# Reshaping an antibody interface against a viral tail protein

The surface this antibody covers, on a tail protein from a viral metagenome, is a patch of strands with exposed hydrophobic side chains, bordered by loops rich in serine, glycine and aspartate. The binder is an Fv, a pair of variable domains. All structures and outcomes here are predictions from a structural model, plausible but untested by experiment.

Target sequence: MVDALLKPIQKARIHNIAVSSGADFLATDLSPSKPPTLFRVMISVDTATRFSAYLIFNGADVVISHFNQGIDLVANCLYIFDILVGSLDTINFIVDDDVTINDFTVQEITAGTQ

Starting design: VH: DVQLQESGPGLVKPSQSLSLTCSVTGYSITSFNFQNWIRQFPGNKLEWMGYIISSGRTVYNPSLKNRVSITRDTSKNQFFLKLNSVTAEDTARYYCTRQKRDIYYWGQGTLVTVSA VL: DIVMTQSQKFMSTSVGDRVSITCKASQNIESFLAWYQQKPGQSPKLLIYSASTRATGVPDRFTGSGSGTDFTLTINNMKSEDLADYFCQQDYNFPFTFGAGTKLELK

The predicted pose of the binder on its target:
Amino acid sequence: MVDALLKPIQKARIHNIAVSSGADFLATDLSPSKPPTLFRVMISVDTATRFSAYLIFNGADVVISHFNQGIDLVANCLYIFDILVGSLDTINFIVDDDVTINDFTVQEITAGTQ
Amino acid sequence: DVQLQESGPGLVKPSQSLSLTCSVTGYSITSFNFQNWIRQFPGNKLEWMGYIISSGRTVYNPSLKNRVSITRDTSKNQFFLKLNSVTAEDTARYYCTRQKRDIYYWGQGTLVTVSA
Amino acid sequence: DIVMTQSQKFMSTSVGDRVSITCKASQNIESFLAWYQQKPGQSPKLLIYSASTRATGVPDRFTGSGSGTDFTLTINNMKSEDLADYFCQQDYNFPFTFGAGTKLELK
């Protein structure tokens, strides 16, 4: 069964919300439920912008991960990105421009193995 | 119009703390973007010290993170730099800056001399 | 830390000339590169962001090019008001870092 191979856990959703440049998307950074895991990020914005994540390692060290190789997202197009987040790490998201997020979701993807 | 203005003591004794204020007009520091502190040493070398973003998250230059803190007072539209345990090597012109992708604003900078 | 190297500390030029200032990153920074102009007694002023995009109000004679590790600021039709220090800066990852600067002088 295809459903038994993927067990996504929805970690966040934003729909039709304006965000400011450089503001964290989420009030609370996301943590993986199980170590380490793939986060699947889906996003569509109403205005072209660069989209990035802050990865916070072990609660302290911050690294920026730039999606789409630093190239602006095209307005009103849906993008899907995958990023690994370690068990002691957290993630949050930003854009470089004031935009409306048409839709944004984060799913934790685990293989259907036990 | 957007304006940033640094203020604070121009002379600080070694081993004490350096405290600076950035007063902001023309935008709200809670609305977005990176409020940075950048210093320029004698000889013109520039060093990014850290920033605070609209959510209050801070990121510091690792070379300074044991000594530096950046805070804000959103009701006064101000953000602050504190640098502990200063030495003569901390003598520099200190700038506060606002960074938005295509618009960067710098304060005029304030000279801080660390001397006995 | 990502090291930004501007190999020429000084450059002499004449009004009307084309000047190219280079900046090299110690690792791939994609296009996360800004250029600043600083005149004596003034704060740095943004010229170029995202490697090649002119900031608002910057004359067309300033162009930025490059990606990855090698970047160039070009001033076409050099003018006397272009006498300044020029710095590159990466905003790819923390800590953000600057080049040591290139001072542009008239002959």
């Amino acid at each position: 069964m295809v459903d038994a191979l993927l067990k996504p856990i929805q970690k966040a959703r934003i729909h039709n919300i304006a965000v400011s440049s450089g503001a964290d998307f989420l009030a609370t950074d996301l943590s993986p439920s199980k170590p380490p895991t793939l986060f699947r990020v889906m996003i569509s914005v109403d205005t072209a912008t660069r989209f990035s994540a802050y990865l916070i390692f072990n609660g302290a060290d911050v690294v920026i991960s730039h999606f789409n190789q630093g190239i602006d997202l095209v307005a009103n197009c849906l993008y899907i990105f995958d990023i690994l987040v370690g068990s002691l790490d957290t993630i949050n998201f930003i854009v470089d421009d004031d935009v409306t997020i048409n839709d944004f979701t984060v799913q934790e993807i685990t293989a259907g193995t036990q | 119009d957007v304006q940033l203005q640094e203020s604070g003591p121009g002379l600080v004794k070694p081993s004490q703390s350096l405290s600076l204020t950035c007063s902001v007009t023309g935008y709200s520091i809670t609305s977005f973007n990176f409020q940075n502190w950048i210093r320029q040493f004698p000889g013109n070398k520039l060093e990014w010290m850290g920033y605070i973003i609209s959510s209050g998250r801070t990121v510091y230059n690792p070379s300074l993170k044991n000594r530096v803190s950046i805070t804000r007072d959103t009701s006064k539209n101000q953000f602050f730099l504190k640098l502990n345990s200063v030495t003569a090597e901390d003598t520099a012109r200190y700038y506060c800056t606002r960074q938005k992708r295509d618009i960067y604003y710098w304060g005029q900078g304030t000279l801080v001399t660390v001397s006995a | 830390d990502i090291v930004m190297t501007q190999s020429q500390k000084f450059m002499s030029t004449s009004v009307g000339d084309r000047v190219s200032i280079t900046c090299k990153a110690s690792q791939n920074i994609e296009s996360f590169l800004a250029w600043y102009q600083q005149k004596p007694g003034q704060s740095p002023k943004l010229l170029i962001y995202s490697a090649s995009t002119r900031a608002t109000g910057v004359p067309d004679r300033f162009t930025g090019s490059g990606s990855g590790t090698d970047f160039t600021l070009t001033i076409n039709n050099m003018k006397s008001e272009d006498l300044a220090d020029y710095f590159c800066q990466q905003d790819y990852n923390f800590p953000f870092t600057f080049g040591a600067g290139t001072k542009l002088e008239l002959k």

Numbering runs sequentially along each chain, without an antibody numbering scheme. Each trial is built on, and compared with, the best design so far.

Trial 1. Heavy-chain Y51R + S54V + V59G with light-chain N93L ranks far worse. Originally, heavy-chain Y51 hydrogen-bonds to target Y54, heavy-chain V59 rests on target V62, and light-chain N93 bonds to the backbone of target I64. The variant cannot be placed reliably, so its contacts are unknown and no single substitution can be blamed.

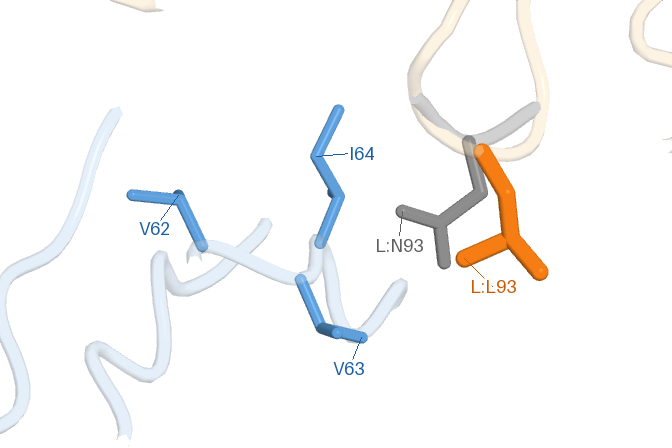
Light-chain N93L overlaid on the earlier pose, with the old side chain gray, the new one orange, and target V62, V63 and I64 blue. Throughout, dashed lines are the polar contacts of just the one model drawn; a bond that most other predictions lack is treated as absent in the text.

Trial 2. Light-chain N93F + F94Y comes out far behind in the prediction. The original pair lies against target Y54 and the V62–I64 strand. The variant's placement is uncertain, but a bulky ring and an added hydroxyl may fit this patch poorly.

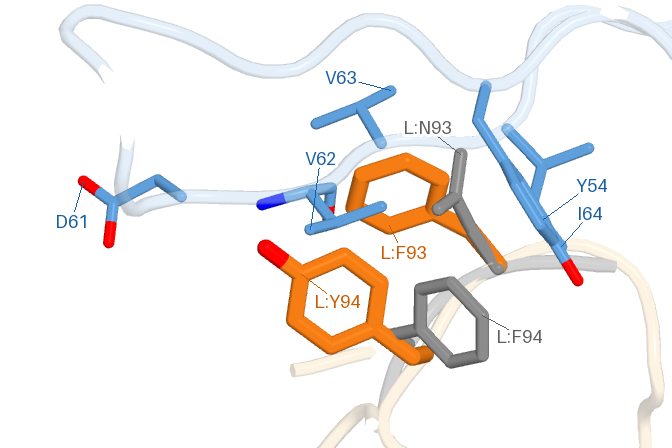
Light-chain N93F + F94Y overlaid on the earlier pose, beside target Y54 and D61–I64.

Trial 3. Heavy-chain I53N is favored by the calculation. Isoleucine only grazes the target, whereas asparagine hydrogen-bonds to target D24 and the G22 backbone. Heavy-chain S55 also gains a bond to the target D24 backbone. An amide, able to donate and accept hydrogen bonds, appears well matched to this polar loop. The substitution is carried forward.

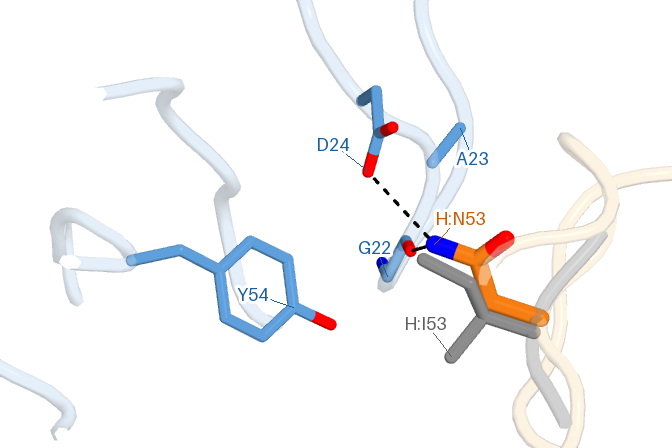
Heavy-chain I53N with target G22, A23, D24 and Y54.

Trial 4. With light-chain F94Y alone, the modelled interaction gets much weaker. The ring still meets target V62 and I64 but loses target Y54. Accommodating a hydroxyl in this hydrophobic patch is probably costly, which could also account for trial 2.

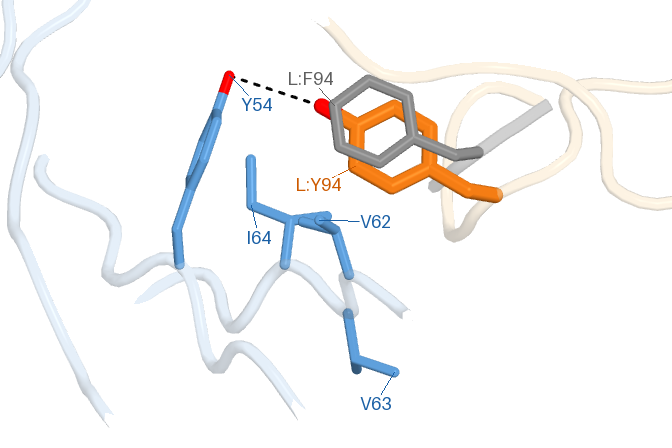
Light-chain F94Y with target Y54 and V62–I64.

Trial 5. Heavy-chain F32Q + F34W + S54Y + R101M is strongly disfavored. Methionine cannot keep the arginine's salt bridges to target D72 and D97, and heavy-chain N53 and S55 lose their bonds to the target backbone. These losses may outweigh the new hydrogen bonds from the glutamine to target S20 and the tyrosine to the target D24 backbone.

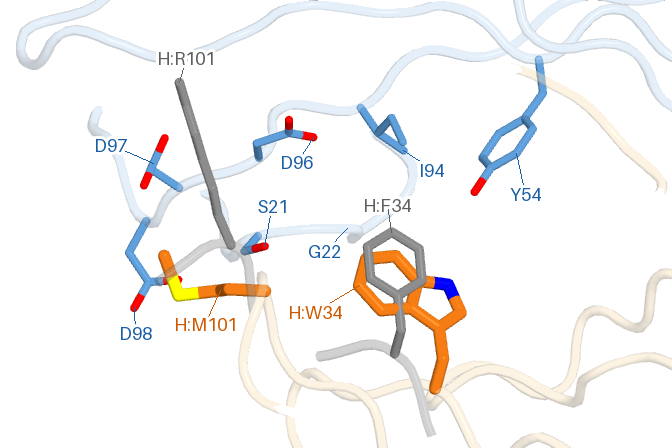
Heavy-chain F34W + R101M near target G22, I94 and D96–D98.

Trial 6. Heavy-chain F34Y + N53L + S54R with light-chain D91E ranks worse. Leucine leans on target Y54 but gives up the asparagine's bonds to target G22 and D24, while the arginine reaches target S20. The lost polar network is a likely cause, although the substitutions are not separated.

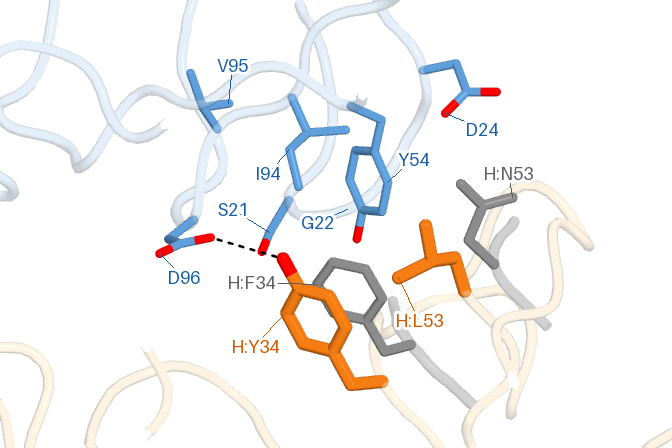
Heavy-chain F34Y + N53L near target G22, D24, Y54 and I94.

Trial 7. Light-chain F96K comes out behind. Phenylalanine touches target I64, whereas lysine finds no lasting partner, and light-chain Y92 stops packing against target H66. A flexible, charged side chain may support this loop less well than a ring.

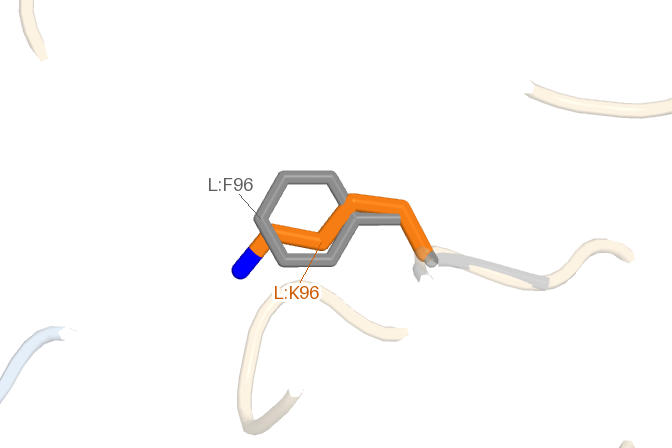
Light-chain F96K, with the old binder overlaid on the new pose and no target residue close enough to draw.

Trial 8. The calculation disfavors light-chain F32S. The phenyl ring spans target R50, H66 and G70, while serine merely brushes the first two. It seems too small to cover this surface.

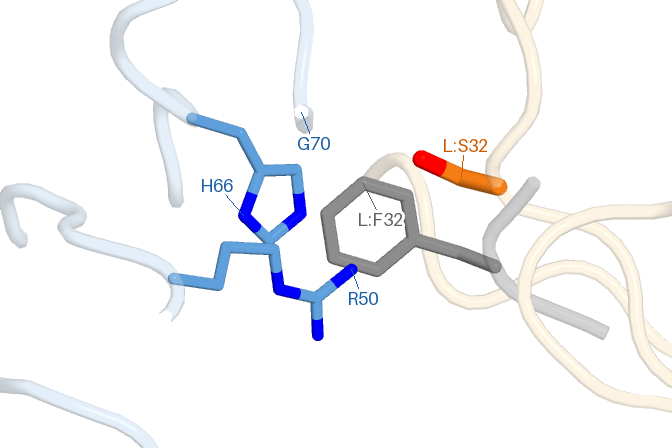
Light-chain F32S with target R50, H66 and G70.

Trial 9. Light-chain Y92P makes the modelled interaction much weaker. Both the packing and the backbone hydrogen bond to target H66 disappear, and neighboring light-chain N93 loses its hold on target I64. Proline lacks a backbone NH and restricts loop shape, either of which could disrupt the fit.

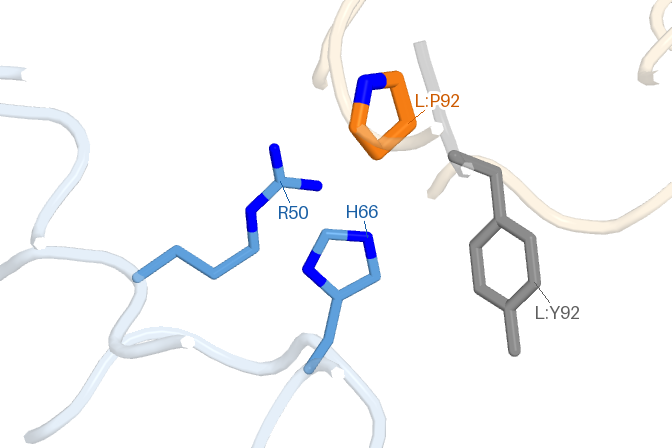
Light-chain Y92P with target R50 and H66.

Trial 10. Heavy-chain N53V with light-chain F32K + Y92H + F94V falls far behind. None of the new light-chain residues keeps a stable contact, the heavy-chain valine cannot replace the asparagine's hydrogen bonds, and the binder shifts. Too many anchors are probably removed at once.

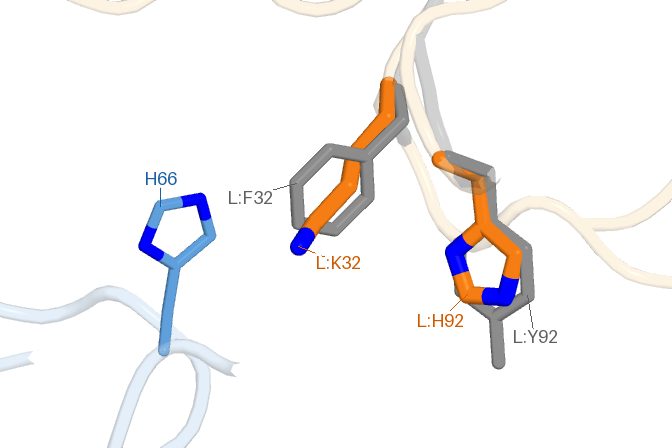
Light-chain F32K + Y92H near target H66, with the old binder overlaid on the new pose.

Trial 11. Heavy-chain S54N with light-chain E30Y comes out ahead in the prediction. Where serine hardly reached the target, asparagine hydrogen-bonds to the target S21 backbone, pairs backbone to backbone with G22, and nestles against G22 and A23. Heavy-chain N53 gains a bond to target Y54, and the new tyrosine rests on target Q69. Either substitution may contribute, and both are kept.

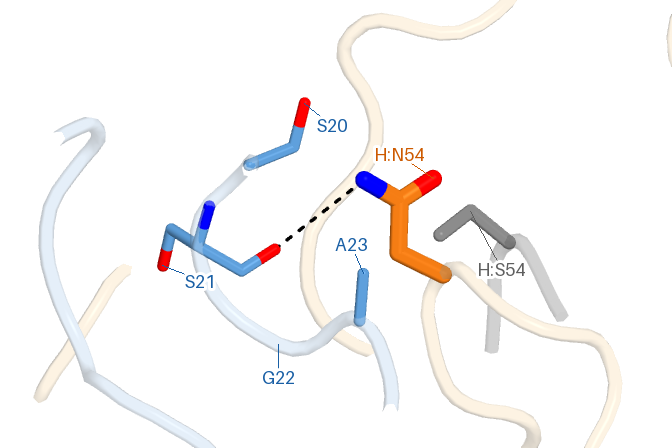
Heavy-chain S54N with target S20–A23.

Trial 12. Heavy-chain F32V ranks worse. Both side chains only skim target S21, so direct contacts explain little. Heavy-chain N53 no longer packs against target G22, which hints at an indirect effect.

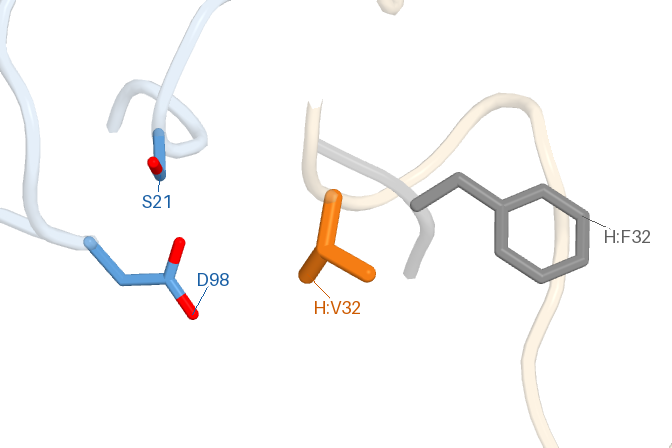
Heavy-chain F32V with target S21 and D98.

Trial 13. Light-chain F32Y + Y92T is strongly disfavored by the calculation. The new tyrosine bonds to the target G70 backbone, and threonine keeps the backbone bond to target H66. However, neither now packs against H66, and light-chain N93 lets go of target I64. Hydrogen bonds apparently do not make up for that lost fit.

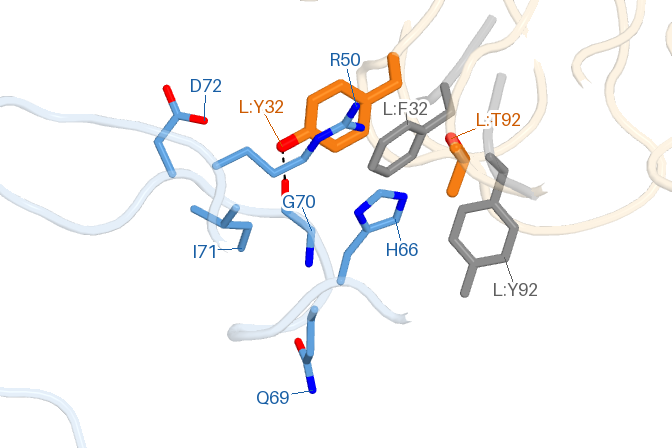
Light-chain F32Y + Y92T with target R50, H66 and Q69–D72.

Trial 14. With heavy-chain N53A + S55T, the modelled interaction gets far weaker. Alanine forfeits the bonds to target G22, D24 and Y54, and heavy-chain N54 loses its bond to target S21. Threonine still engages target D24, so the missing amide is the likelier cause.

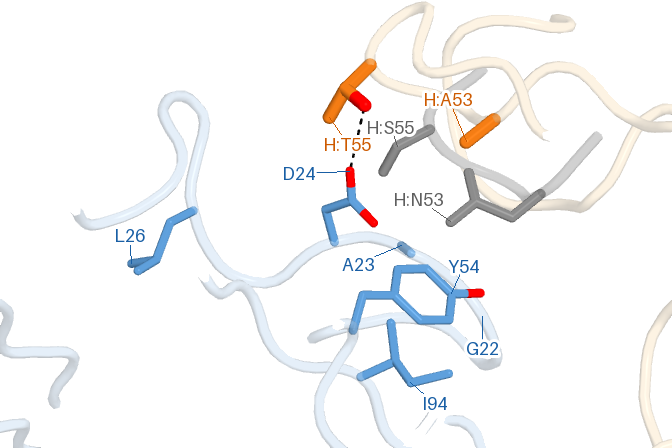
Heavy-chain N53A + S55T near target G22–D24 and Y54.

Trial 15. Heavy-chain Y51P with light-chain F32Y ranks far worse. Heavy-chain positions 51 and 53 lose their hydrogen bonds to target Y54, and the binder moves. The new tyrosine bonds to target G70 and D72, but these gains in a shifted pose seem not to repay the heavy-chain losses.

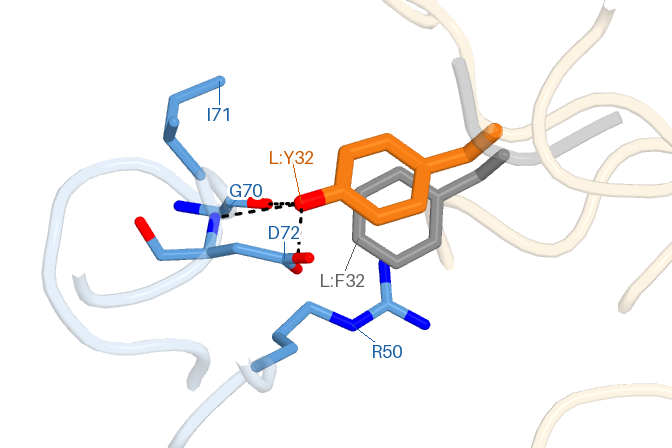
Light-chain F32Y near target R50 and G70–D72, with the old binder overlaid on the new pose.

Trial 16. Heavy-chain F34Y + N54R with light-chain Y30E + D91E comes out about level. Arginine keeps the backbone pairing with target G22 and trades the bond to target S21 for a salt bridge to D98. Light-chain E30 touches target Q69 as the tyrosine did. Gains and losses may cancel, and the best design so far is unchanged.

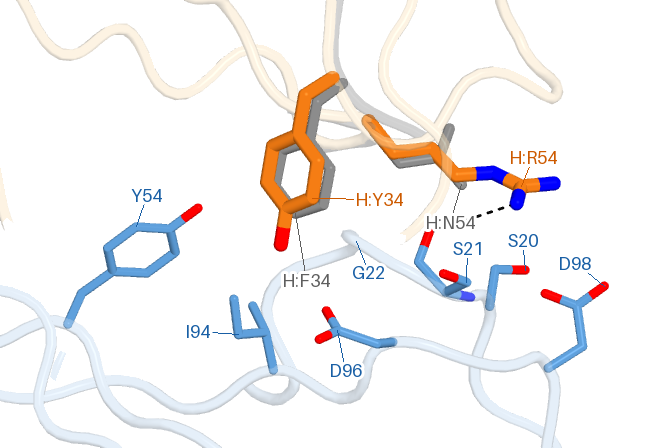
Heavy-chain F34Y + N54R near target S20–G22, I94 and D98.

Trial 17. Heavy-chain R101Y is disfavored. Tyrosine lies against target D97 and hydrogen-bonds to D98, but the salt bridges to target D72 and D97 are gone. As trial 5 also suggests, positive charge seems to suit this acidic patch, even with target R50 nearby.

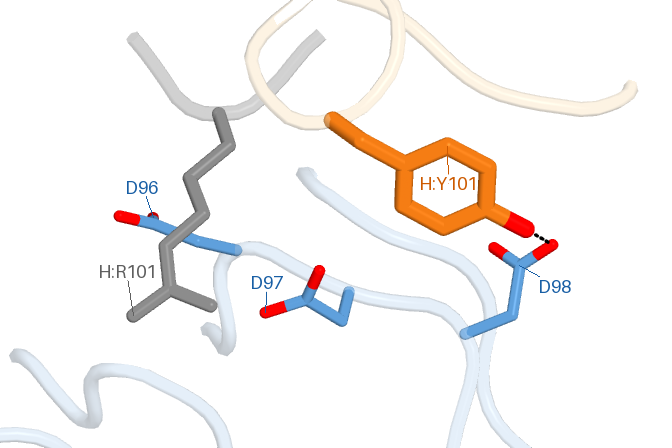
Heavy-chain R101Y near target D96–D98, with the old binder overlaid on the new pose.

Trial 18. Heavy-chain F32V + V59I with light-chain A55F + F96Y makes the modelled interaction stronger. The larger isoleucine keeps target V62 and also reaches target Y54, while heavy-chain N33 gains hydrogen bonds to target D96. Neither light-chain position has a persistent target contact just before or after the change. Since F32V alone ranks worse, its companions presumably offset or alter its effect. All four are kept, with no separate credit to any.

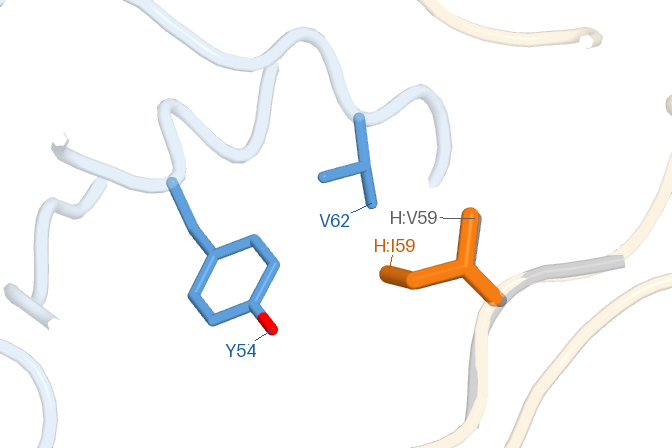
Heavy-chain V59I with target Y54 and V62.

The design from trial 18 is the best overall and ranks far better than the start, with a confidently predicted interface. It carries heavy-chain F32V + I53N + S54N + V59I and light-chain E30Y + A55F + F96Y.

Final design: VH: DVQLQESGPGLVKPSQSLSLTCSVTGYSITSVNFQNWIRQFPGNKLEWMGYINNSGRTIYNPSLKNRVSITRDTSKNQFFLKLNSVTAEDTARYYCTRQKRDIYYWGQGTLVTVSA VL: DIVMTQSQKFMSTSVGDRVSITCKASQNIYSFLAWYQQKPGQSPKLLIYSASTRFTGVPDRFTGSGSGTDFTLTINNMKSEDLADYFCQQDYNFPYTFGAGTKLELK

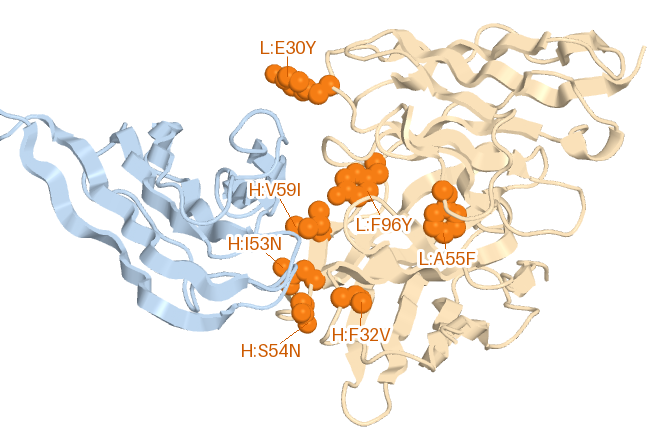
The final complex, with the target pale blue, the binder pale orange and side chains that differ from the start as orange spheres.

Along the target's S21–D24 loop, the predictions favor hydrogen-bonding partners, most clearly heavy-chain N53, supported by N54 and S55. Arginine may also serve at heavy-chain position 54. Acidic target residues pair with arginines: D72 and D97 with heavy-chain R101, and D24 and D29 with heavy-chain R57, which no trial varies.

On the strands, the predictions favor hydrophobic and aromatic cover. Light-chain F94 and heavy-chain I59 sit over target Y54 and V62, and light-chain F32 and Y92 flank target H66. Hydrogen bonds from heavy-chain Y51 to target Y54, and from light-chain N93 to the target I64 backbone, accompany this packing.

The calculation disfavors a hydroxyl on light-chain F94, proline at light-chain 92, serine at light-chain 32, lysine at light-chain 96, nonpolar residues at heavy-chain 53, and loss of the charge at heavy-chain 101. New contacts seldom come out ahead when they cost an existing anchor.